# Reading the interface between a minibinder and a DinB family protein

The target, a DinB family protein from Caldilineaceae: MSATADEIIAKTNATHAKFLAYIASLDADAVNRRPADDRWSPREIVAHLTDAERAHRRFMQVVVSGSEMPVIENFDLDAWNAARIAKRANLTLDEMLAEFEKERAETLAYLPTIPDDAWELTGAHAALGTVSVEYVARIVGLHERLHLKEMIEGVDVGA

The starting binder, 64 residues long: LKNMTAEELMKEFKKLNEEYIKTGDKEVRGKVFLVYLLLSDKGYDVLFDKNGKKVIRVIFKKQQ

Predicted starting complex, target first:
């Protein structure tokens, strides 16, 4: 039983509104504070979610188009995440949020274009193995939610 | 997996997450997040309690 783009969009929008409200509630010290040396600050989480959004959307686009995902031997997710976060070290929070909003808008514009029979198509995801288009579409919102819960609860979400 | 109760999914999550920690296998990671999606559909969040990089425990919380 596949979900429609409408359901996924509604759930994703609900989470995104809570995420943005939480970020807006933080002062400059809180938004830049790493809870521990090996944990991300809220600012770094925004950067991470921005790159993850683009990657998830690209995965769906490639699979739906009938192309194959490139095989990346020895993919190191932690190294990839760290490099992408470091790339944004000099951006302001407002600039990072604008990037996130741009990537989110592209994802939301893309989801309704997915043909009904394409949701079950699968591909090789560098970090998640063989997964369907629908799975990845739902991961967009879940991923944001688990990082939101990490920030609110103060517990590392392990992603 | 869709027919499993929340309690059964929680047990499966712990099993798969332990396997992922031991192996680093991305196919196992994909299954961990599949179970997470199913738990979220049943109204649960999953939180990882860590010391450094080591997961001490997994916590399941009812969504509000």
């Amino acid at each position: 039983m596949s979900a429609t783009a409408d359901e996924i969009i509604a759930k994703t929008n609900a989470t995104h509104a809570k995420f943005l409200a939480y970020i807006a509630s933080l002062d400059a010290d809180a938004v830049n504070r790493r809870p521990a040396d090996d944990r991300w600050s809220p600012r770094e989480i925004v950067a991470h979610l921005t790159d993850a959004e683009r990657a998830h959307r690209r995965f769906m686009q490639v699979v739906v188009s009938g192309s194959e995902m490139p095989v990346i031997e020895n993919f190191d997710l932690d190294a990839w995440n760290a490099a992408r976060i470091a790339k944004r070290a000099n951006l302001t929070l407002d600039e990072m949020l604008a990037e996130f909003e741009k990537e989110r808008a592209e994802t939301l514009a893309y989801l309704p274009t997915i043909p009904d029979d394409a949701w079950e198509l699968t591909g090789a995801h560098a970090a998640l193995g063989t997964v369907s288009v629908e799975y990845v579409a739902r991961i967009v919102g879940l991923h944001e939610r688990l990082h939101l819960k990490e920030m609110i609860e103060g517990v590392d979400v392990g992603a | 997996l869709k027919n499993m109760t929340a309690e059964e999914l929680m047990k499966e999550f712990k099993k798969l997450n332990e396997e992922y920690i031991k192996t680093g296998d991305k196919e196992v990671r994909g299954k961990v997040f599949l179970v997470y999606l199913l738990l979220s559909d049943k109204g649960y969040d999953v939180l990882f309690d860590k010391n450094g990089k080591k997961v001490i425990r997994v916590i399941f919380k009812k969504q509000q």

The site centres on a helical stretch of the target where Tyr135, Ile139, Leu142 and Leu146 lie among the charged Arg138, Arg145, Lys149 and Glu153. It is flanked by the Ala127–Thr130 segment and a loop carrying Val155 and Val157. The binder meets it mainly with its second helix and first strand.

Every structure here, and every gain or loss of binding, is a computational estimate rather than a measurement. Each mutant is made from the best design so far, called the reference, and compared with it. All mutations are in the binder, and any residue numbered above 64 is the target's.

## The second helix

In the starting design, Phe33 rests on Ile139 and Leu146, Tyr36 on Leu142 and Leu146, and Leu37 on Tyr135, Arg138, Ile139 and Leu142. Is F33Y/Y36P/L37A predicted to bind better, worse or the same? Far worse, with no reliable placement on the target. Proline in mid-helix probably disrupts the backbone, while alanine gives up much of leucine's hydrophobic surface.

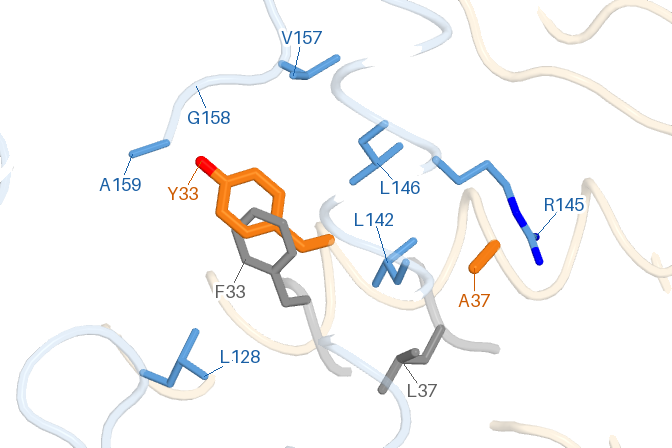
F33Y and L37A near the target's Leu128, Leu142 and Leu146, with old side chains gray, new ones orange and target residues blue. Only one of the repeated predictions is pictured each time, with dashes for its possible hydrogen bonds; the description keeps to bonds found in a majority of the models.

G30V/F33L/Q63R changes Phe33 along with Gly30, whose backbone hydrogen-bonds to Tyr135, and Gln63, which lies against Arg145. Is this favourable or unfavourable for predicted binding? Strongly unfavourable. The complex becomes uncertain, perhaps because valine needs room that glycine does not, or because the new arginine faces a like charge.

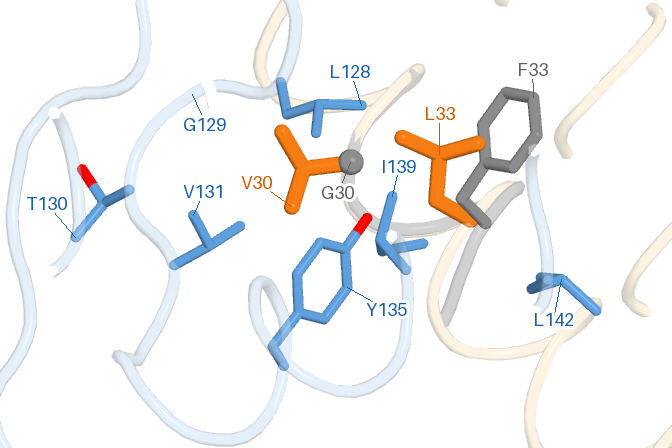
F33L and G30V, laid onto the reference pose, near the target's Leu128, Tyr135 and Ile139.

K2A/F33H/L37F alters Lys2, which has no lasting contact, and the hydrophobic pair Phe33 and Leu37. Should we expect it to keep, gain or lose binding? It is likely to lose a great deal, and no dependable pose emerges. Histidine may be too polar for this patch, and phenylalanine too bulky for leucine's place.

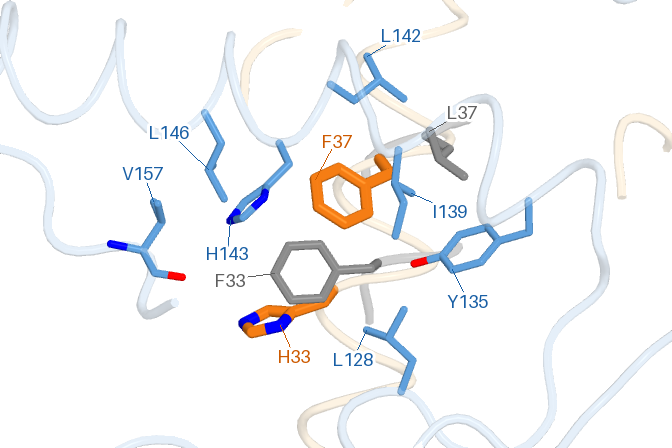
L37F and F33H near the target's Tyr135, Ile139, Leu142 and Leu146.

## The first strand and its neighbours

Asp41 forms a salt bridge with the target's Lys11, Leu47 leans on Lys149 and Glu153, and Lys50 touches Asp156. How does D41E/L47M/K50M compare with the reference? Its predicted binding is far worse, and its position is unresolved. Two of these swaps are chemically mild, and no new contacts are available to explain the loss.

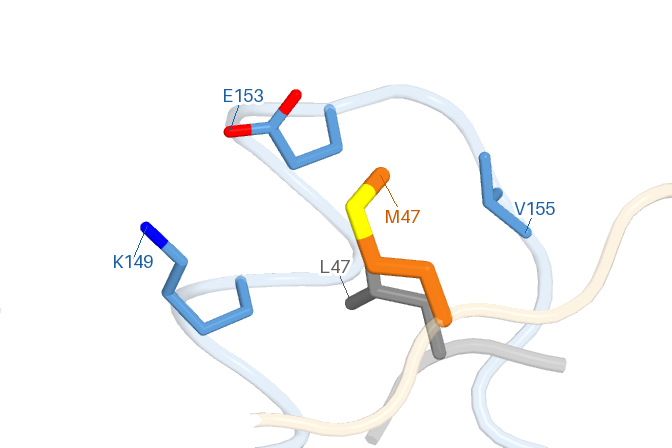
L47M, laid onto the reference pose, beside the target's Lys149, Glu153 and Val155.

Lys26 lies on Ala127 and Gly129. Arg29 hydrogen-bonds to the Ala127 backbone and touches Leu128, while Asp45 pairs with Arg145 and Lys149. Does K26F/R29L/D45E help or hinder in the model? It hinders greatly, leaving no credible pose. Leucine's side chain cannot donate arginine's hydrogen bond, which may be part of the cost.

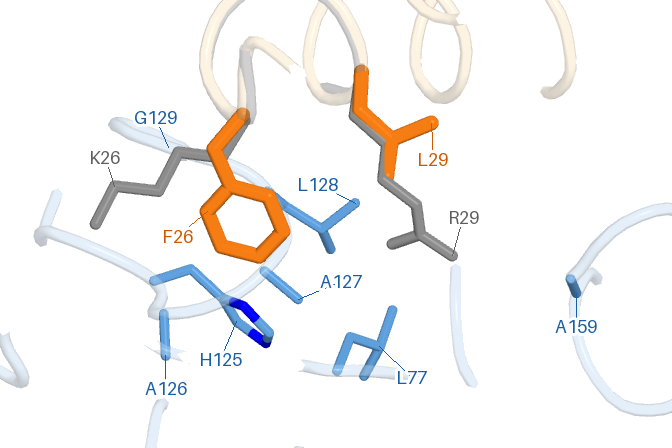
K26F and R29L, laid onto the reference pose, near the target's Ala127, Leu128 and Gly129.

D45E/F48Q/K50N changes the same aspartate, plus Phe48, which sits on Val157, and Lys50 beside Asp156. Is binding expected to hold, rise or fall? To fall steeply, without a trustworthy complex. Glutamine is a poorer partner for valine, and glutamate may carry its charge too far out.

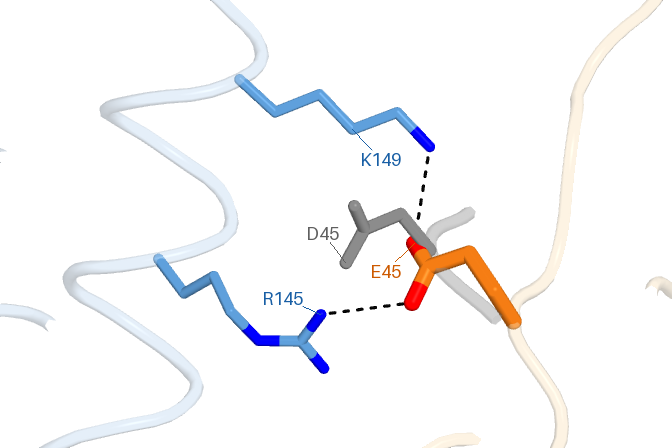
D45E beside the target's Arg145 and Lys149.

## Around Tyr135, Ile139 and Leu146

What about F33Y/L34M/K50V, which replaces Phe33 on its hydrophobic patch, Leu34 on Tyr135, and Lys50 on Asp156? The prediction is far worse, again with no settled placement. Burying tyrosine's hydroxyl could be costly, though the other mutations may contribute.

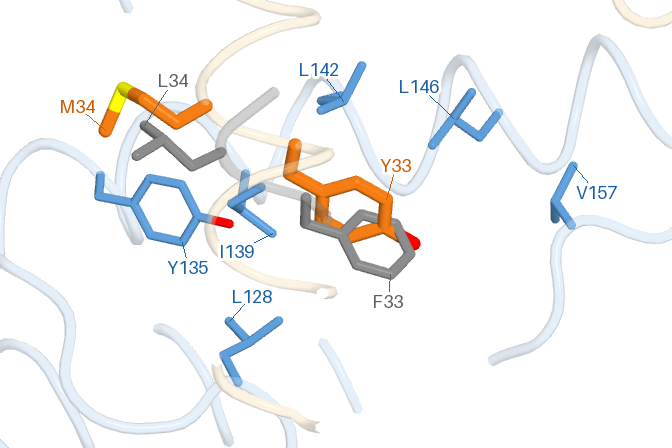
F33Y and L34M near the target's Tyr135, Ile139 and Leu146.

K2N/F33M/D45E combines the unengaged Lys2 with the hydrophobic Phe33 and the salt-bridging Asp45. Is it favourable in the calculation? It is strongly unfavourable, and the binder sits differently. Met33 now touches Leu146, Val155 and Val157, Asn2 grazes Arg138, and Glu45 has no stable partner. Keeping a negative charge is apparently not enough to keep the salt bridges in this mutant.

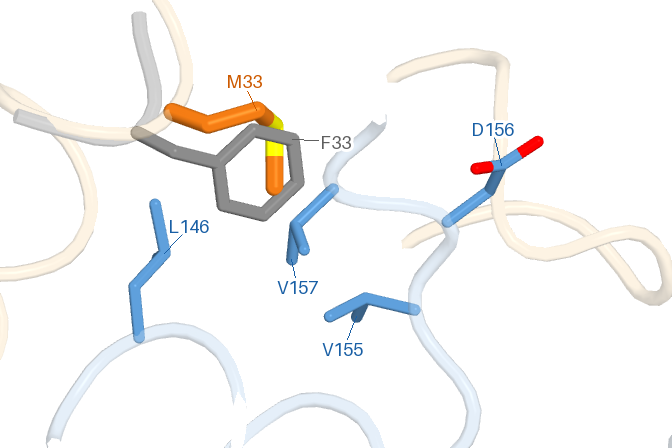
F33M near the target's Leu146, Val155 and Val157, with the old binder laid onto the new pose.

Glu27 touches Gly129 and hydrogen-bonds to Thr130, including its backbone. Leu34 and Leu37 both meet Tyr135. Will E27R/L34I/L37F keep its predicted binding? It loses heavily and cannot be placed with confidence. Arginine cannot accept hydrogen bonds as glutamate does, and the ring at position 37 may crowd the target.

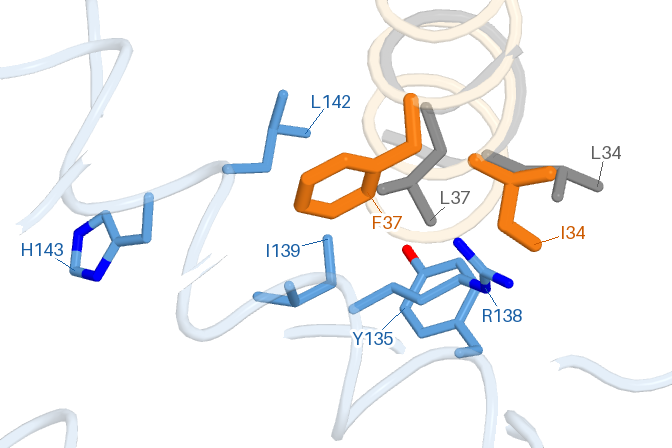
L37F and L34I, laid onto the reference pose, near the target's Tyr135, Arg138 and Ile139.

Y36G/D45Q/K50Y changes the residues facing Leu142 and Leu146, Arg145 and Lys149, and Asp156, respectively. Better, worse or the same? Far worse in the model, with the arrangement left uncertain. Glycine removes packing and tends to loosen a helix, and neutral glutamine cannot form salt bridges. Either could matter.

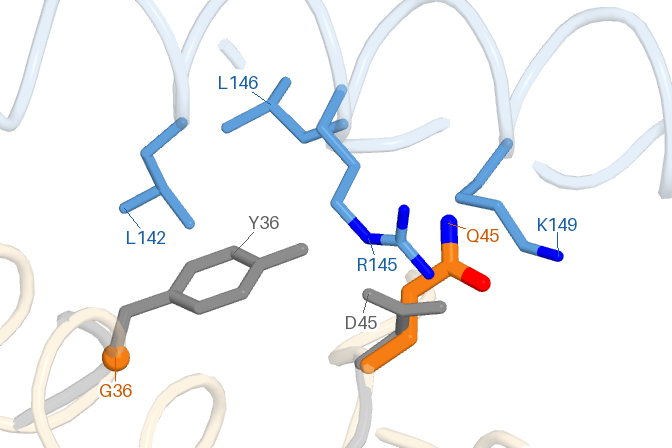
D45Q and Y36G, laid onto the reference pose, near the target's Leu142, Arg145, Leu146 and Lys149.

## Along Ala127–Thr130 and the adjoining helix

R29L/G30V/F33L replaces Arg29 and Gly30, which hydrogen-bond to Ala127 and Tyr135, along with Phe33 on Ile139 and Leu146. Is the computed effect favourable or unfavourable? Very unfavourable, and no convincing pose remains. The helix face becomes more uniformly hydrophobic, but that probably cannot make up for lost shape and hydrogen bonding.

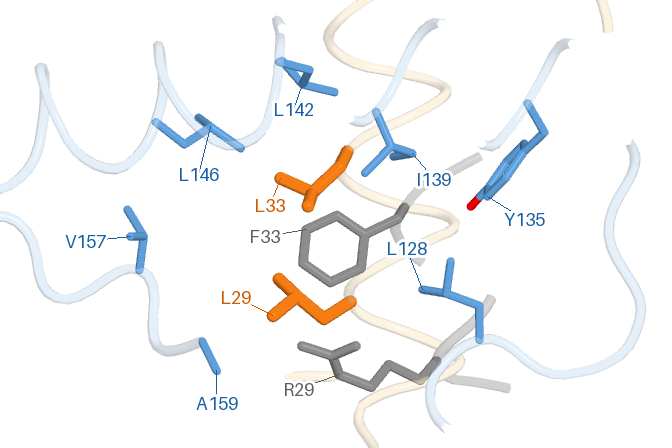
F33L and R29L near the target's Leu128, Tyr135, Ile139 and Leu146.

K26P/V35A/Y36M changes Lys26 on Ala127 and Gly129, Val35 with no regular contact, and Tyr36 on Leu142 and Leu146. Is it expected to keep, gain or lose binding? It is likely to gain, and it becomes the reference. Pro26 stays against Ala127 and adds a backbone-to-backbone hydrogen bond with Gly129. Met36 keeps Leu146, and Ala35 remains unengaged. Proline is often tolerated near the start of a helix, and here it may hold the backbone in position, though its contribution is not isolated.

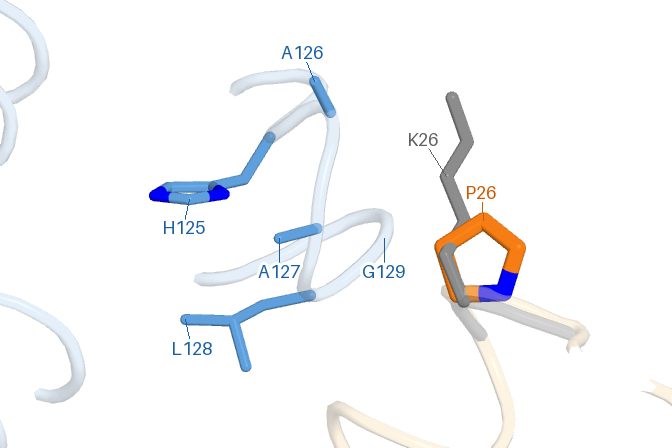
K26P beside the target's Ala127, Leu128 and Gly129.

P26A/L37V/D49S replaces that proline, Leu37 on the target helix, and the unengaged Asp49. How does it compare with the new reference? Predicted binding is worse. Ala26 keeps Ala127 but loses the Gly129 hydrogen bond, Val37 no longer reaches Tyr135, and Ser49 only brushes Val157. Either lost contact could explain the decline.

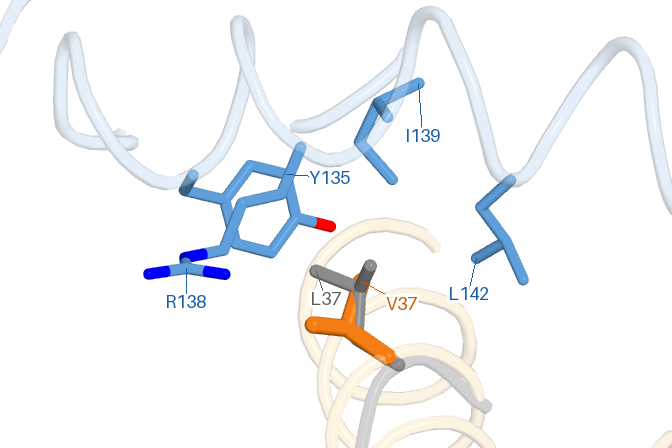
L37V among the target's Tyr135, Arg138, Ile139 and Leu142.

## The edges of the interface

L34E/D49I/N51K replaces Leu34 on Tyr135, plus Asp49 and Asn51, neither of which has a consistent partner. Is this favourable for predicted binding? It is, and these mutations join the reference. Ile49 settles against Val155 and Val157, a hydrophobic match that plausibly drives the gain. Glu34 hardly touches Tyr135, and Lys51 stays unengaged. The binder's Lys61 loses its packing against Glu153 but keeps the salt bridge.

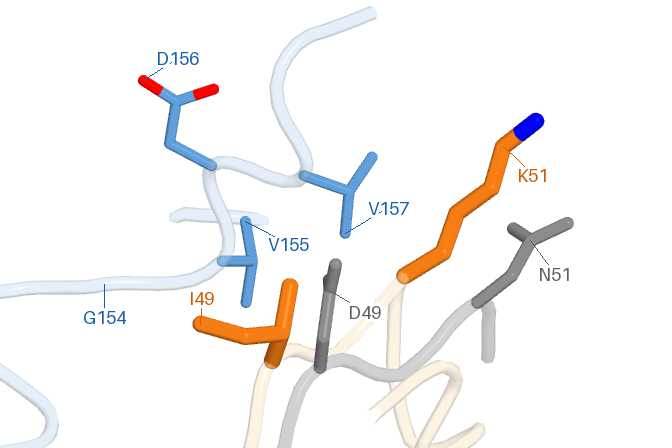
D49I and N51K near the target's Val155, Asp156 and Val157.

R29W/L37Y/K61Y puts aromatic rings in place of Arg29 at Ala127 and Leu128, Leu37 on the target helix, and Lys61 opposite Glu153. What should we expect for binding? A large loss, with no reliable complex. The rings may be too bulky, and tyrosine cannot preserve the salt bridge.

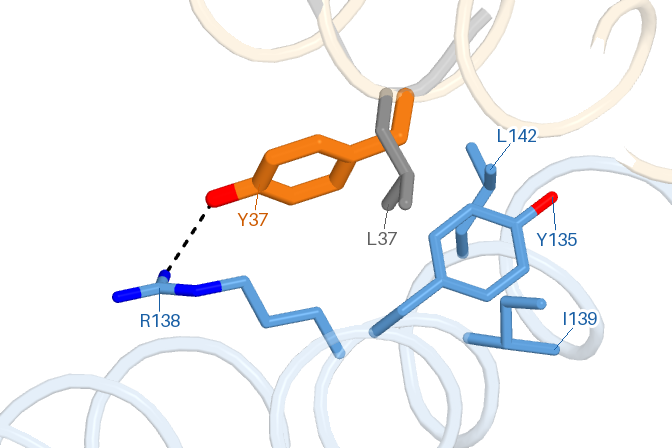
L37Y among the target's Tyr135, Arg138, Ile139 and Leu142.

R29E/F48Q's neighbouring positions aside, consider R29E/F48Y/Q63M on its own terms: Arg29 bonds to the Ala127 backbone, Phe48 by now has no lasting contact, and Gln63 lies on Arg145. Is it predicted to be better, worse or the same? Worse. Glu29 only skims Ala127, Leu128 and Tyr135, and the binder's Ile49 loses Val155. Tyr48 gains Leu146, Met36 gains Leu142, and Met63 keeps Arg145, but this packing apparently does not offset those losses.

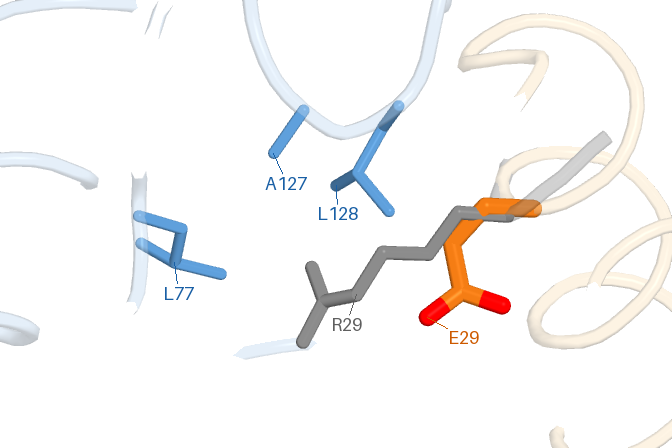
R29E near the target's Leu77, Ala127 and Leu128.

## What this target wants

The best design carries K26P/L34E/V35A/Y36M/D49I/N51K and is predicted to bind better than the start, with a confidently modelled interface.

Its sequence: LKNMTAEELMKEFKKLNEEYIKTGDPEVRGKVFEAMLLLSDKGYDVLFIKKGKKVIRVIFKKQQ

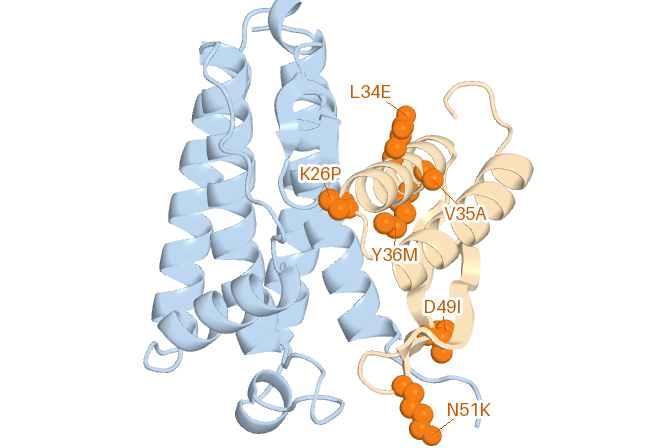
The whole final complex, with the target pale blue, the binder pale orange and the side chains that differ from the start as orange spheres.

Because the mutations come in groups, each preference is an inference. The predictions favor a closely fitted hydrophobic centre: Phe33, now on Leu128 and Ile139, Leu37 on Tyr135, Arg138, Ile139 and Leu142, and Met36 on Leu146. A hydrophobic side chain at position 49 extends this packing to Val155 and Val157, while position 34 can accept a charge.

Along Ala127–Thr130, they favor Pro26 with its backbone hydrogen bond, an acceptor such as Glu27 and a long donor such as Arg29. Next to these, the small Gly30 bonds to Tyr135. The best design also keeps complementary charges at the rim: Asp41 against the target's Lys11, Asp45 against Arg145 and Lys149, and Lys61 against Glu153.

The predictions argue against replacing Phe33, making Leu37 larger or smaller, lengthening or neutralising Asp45, removing Arg29's hydrogen bond, or putting proline or glycine at position 36 in the middle of the helix.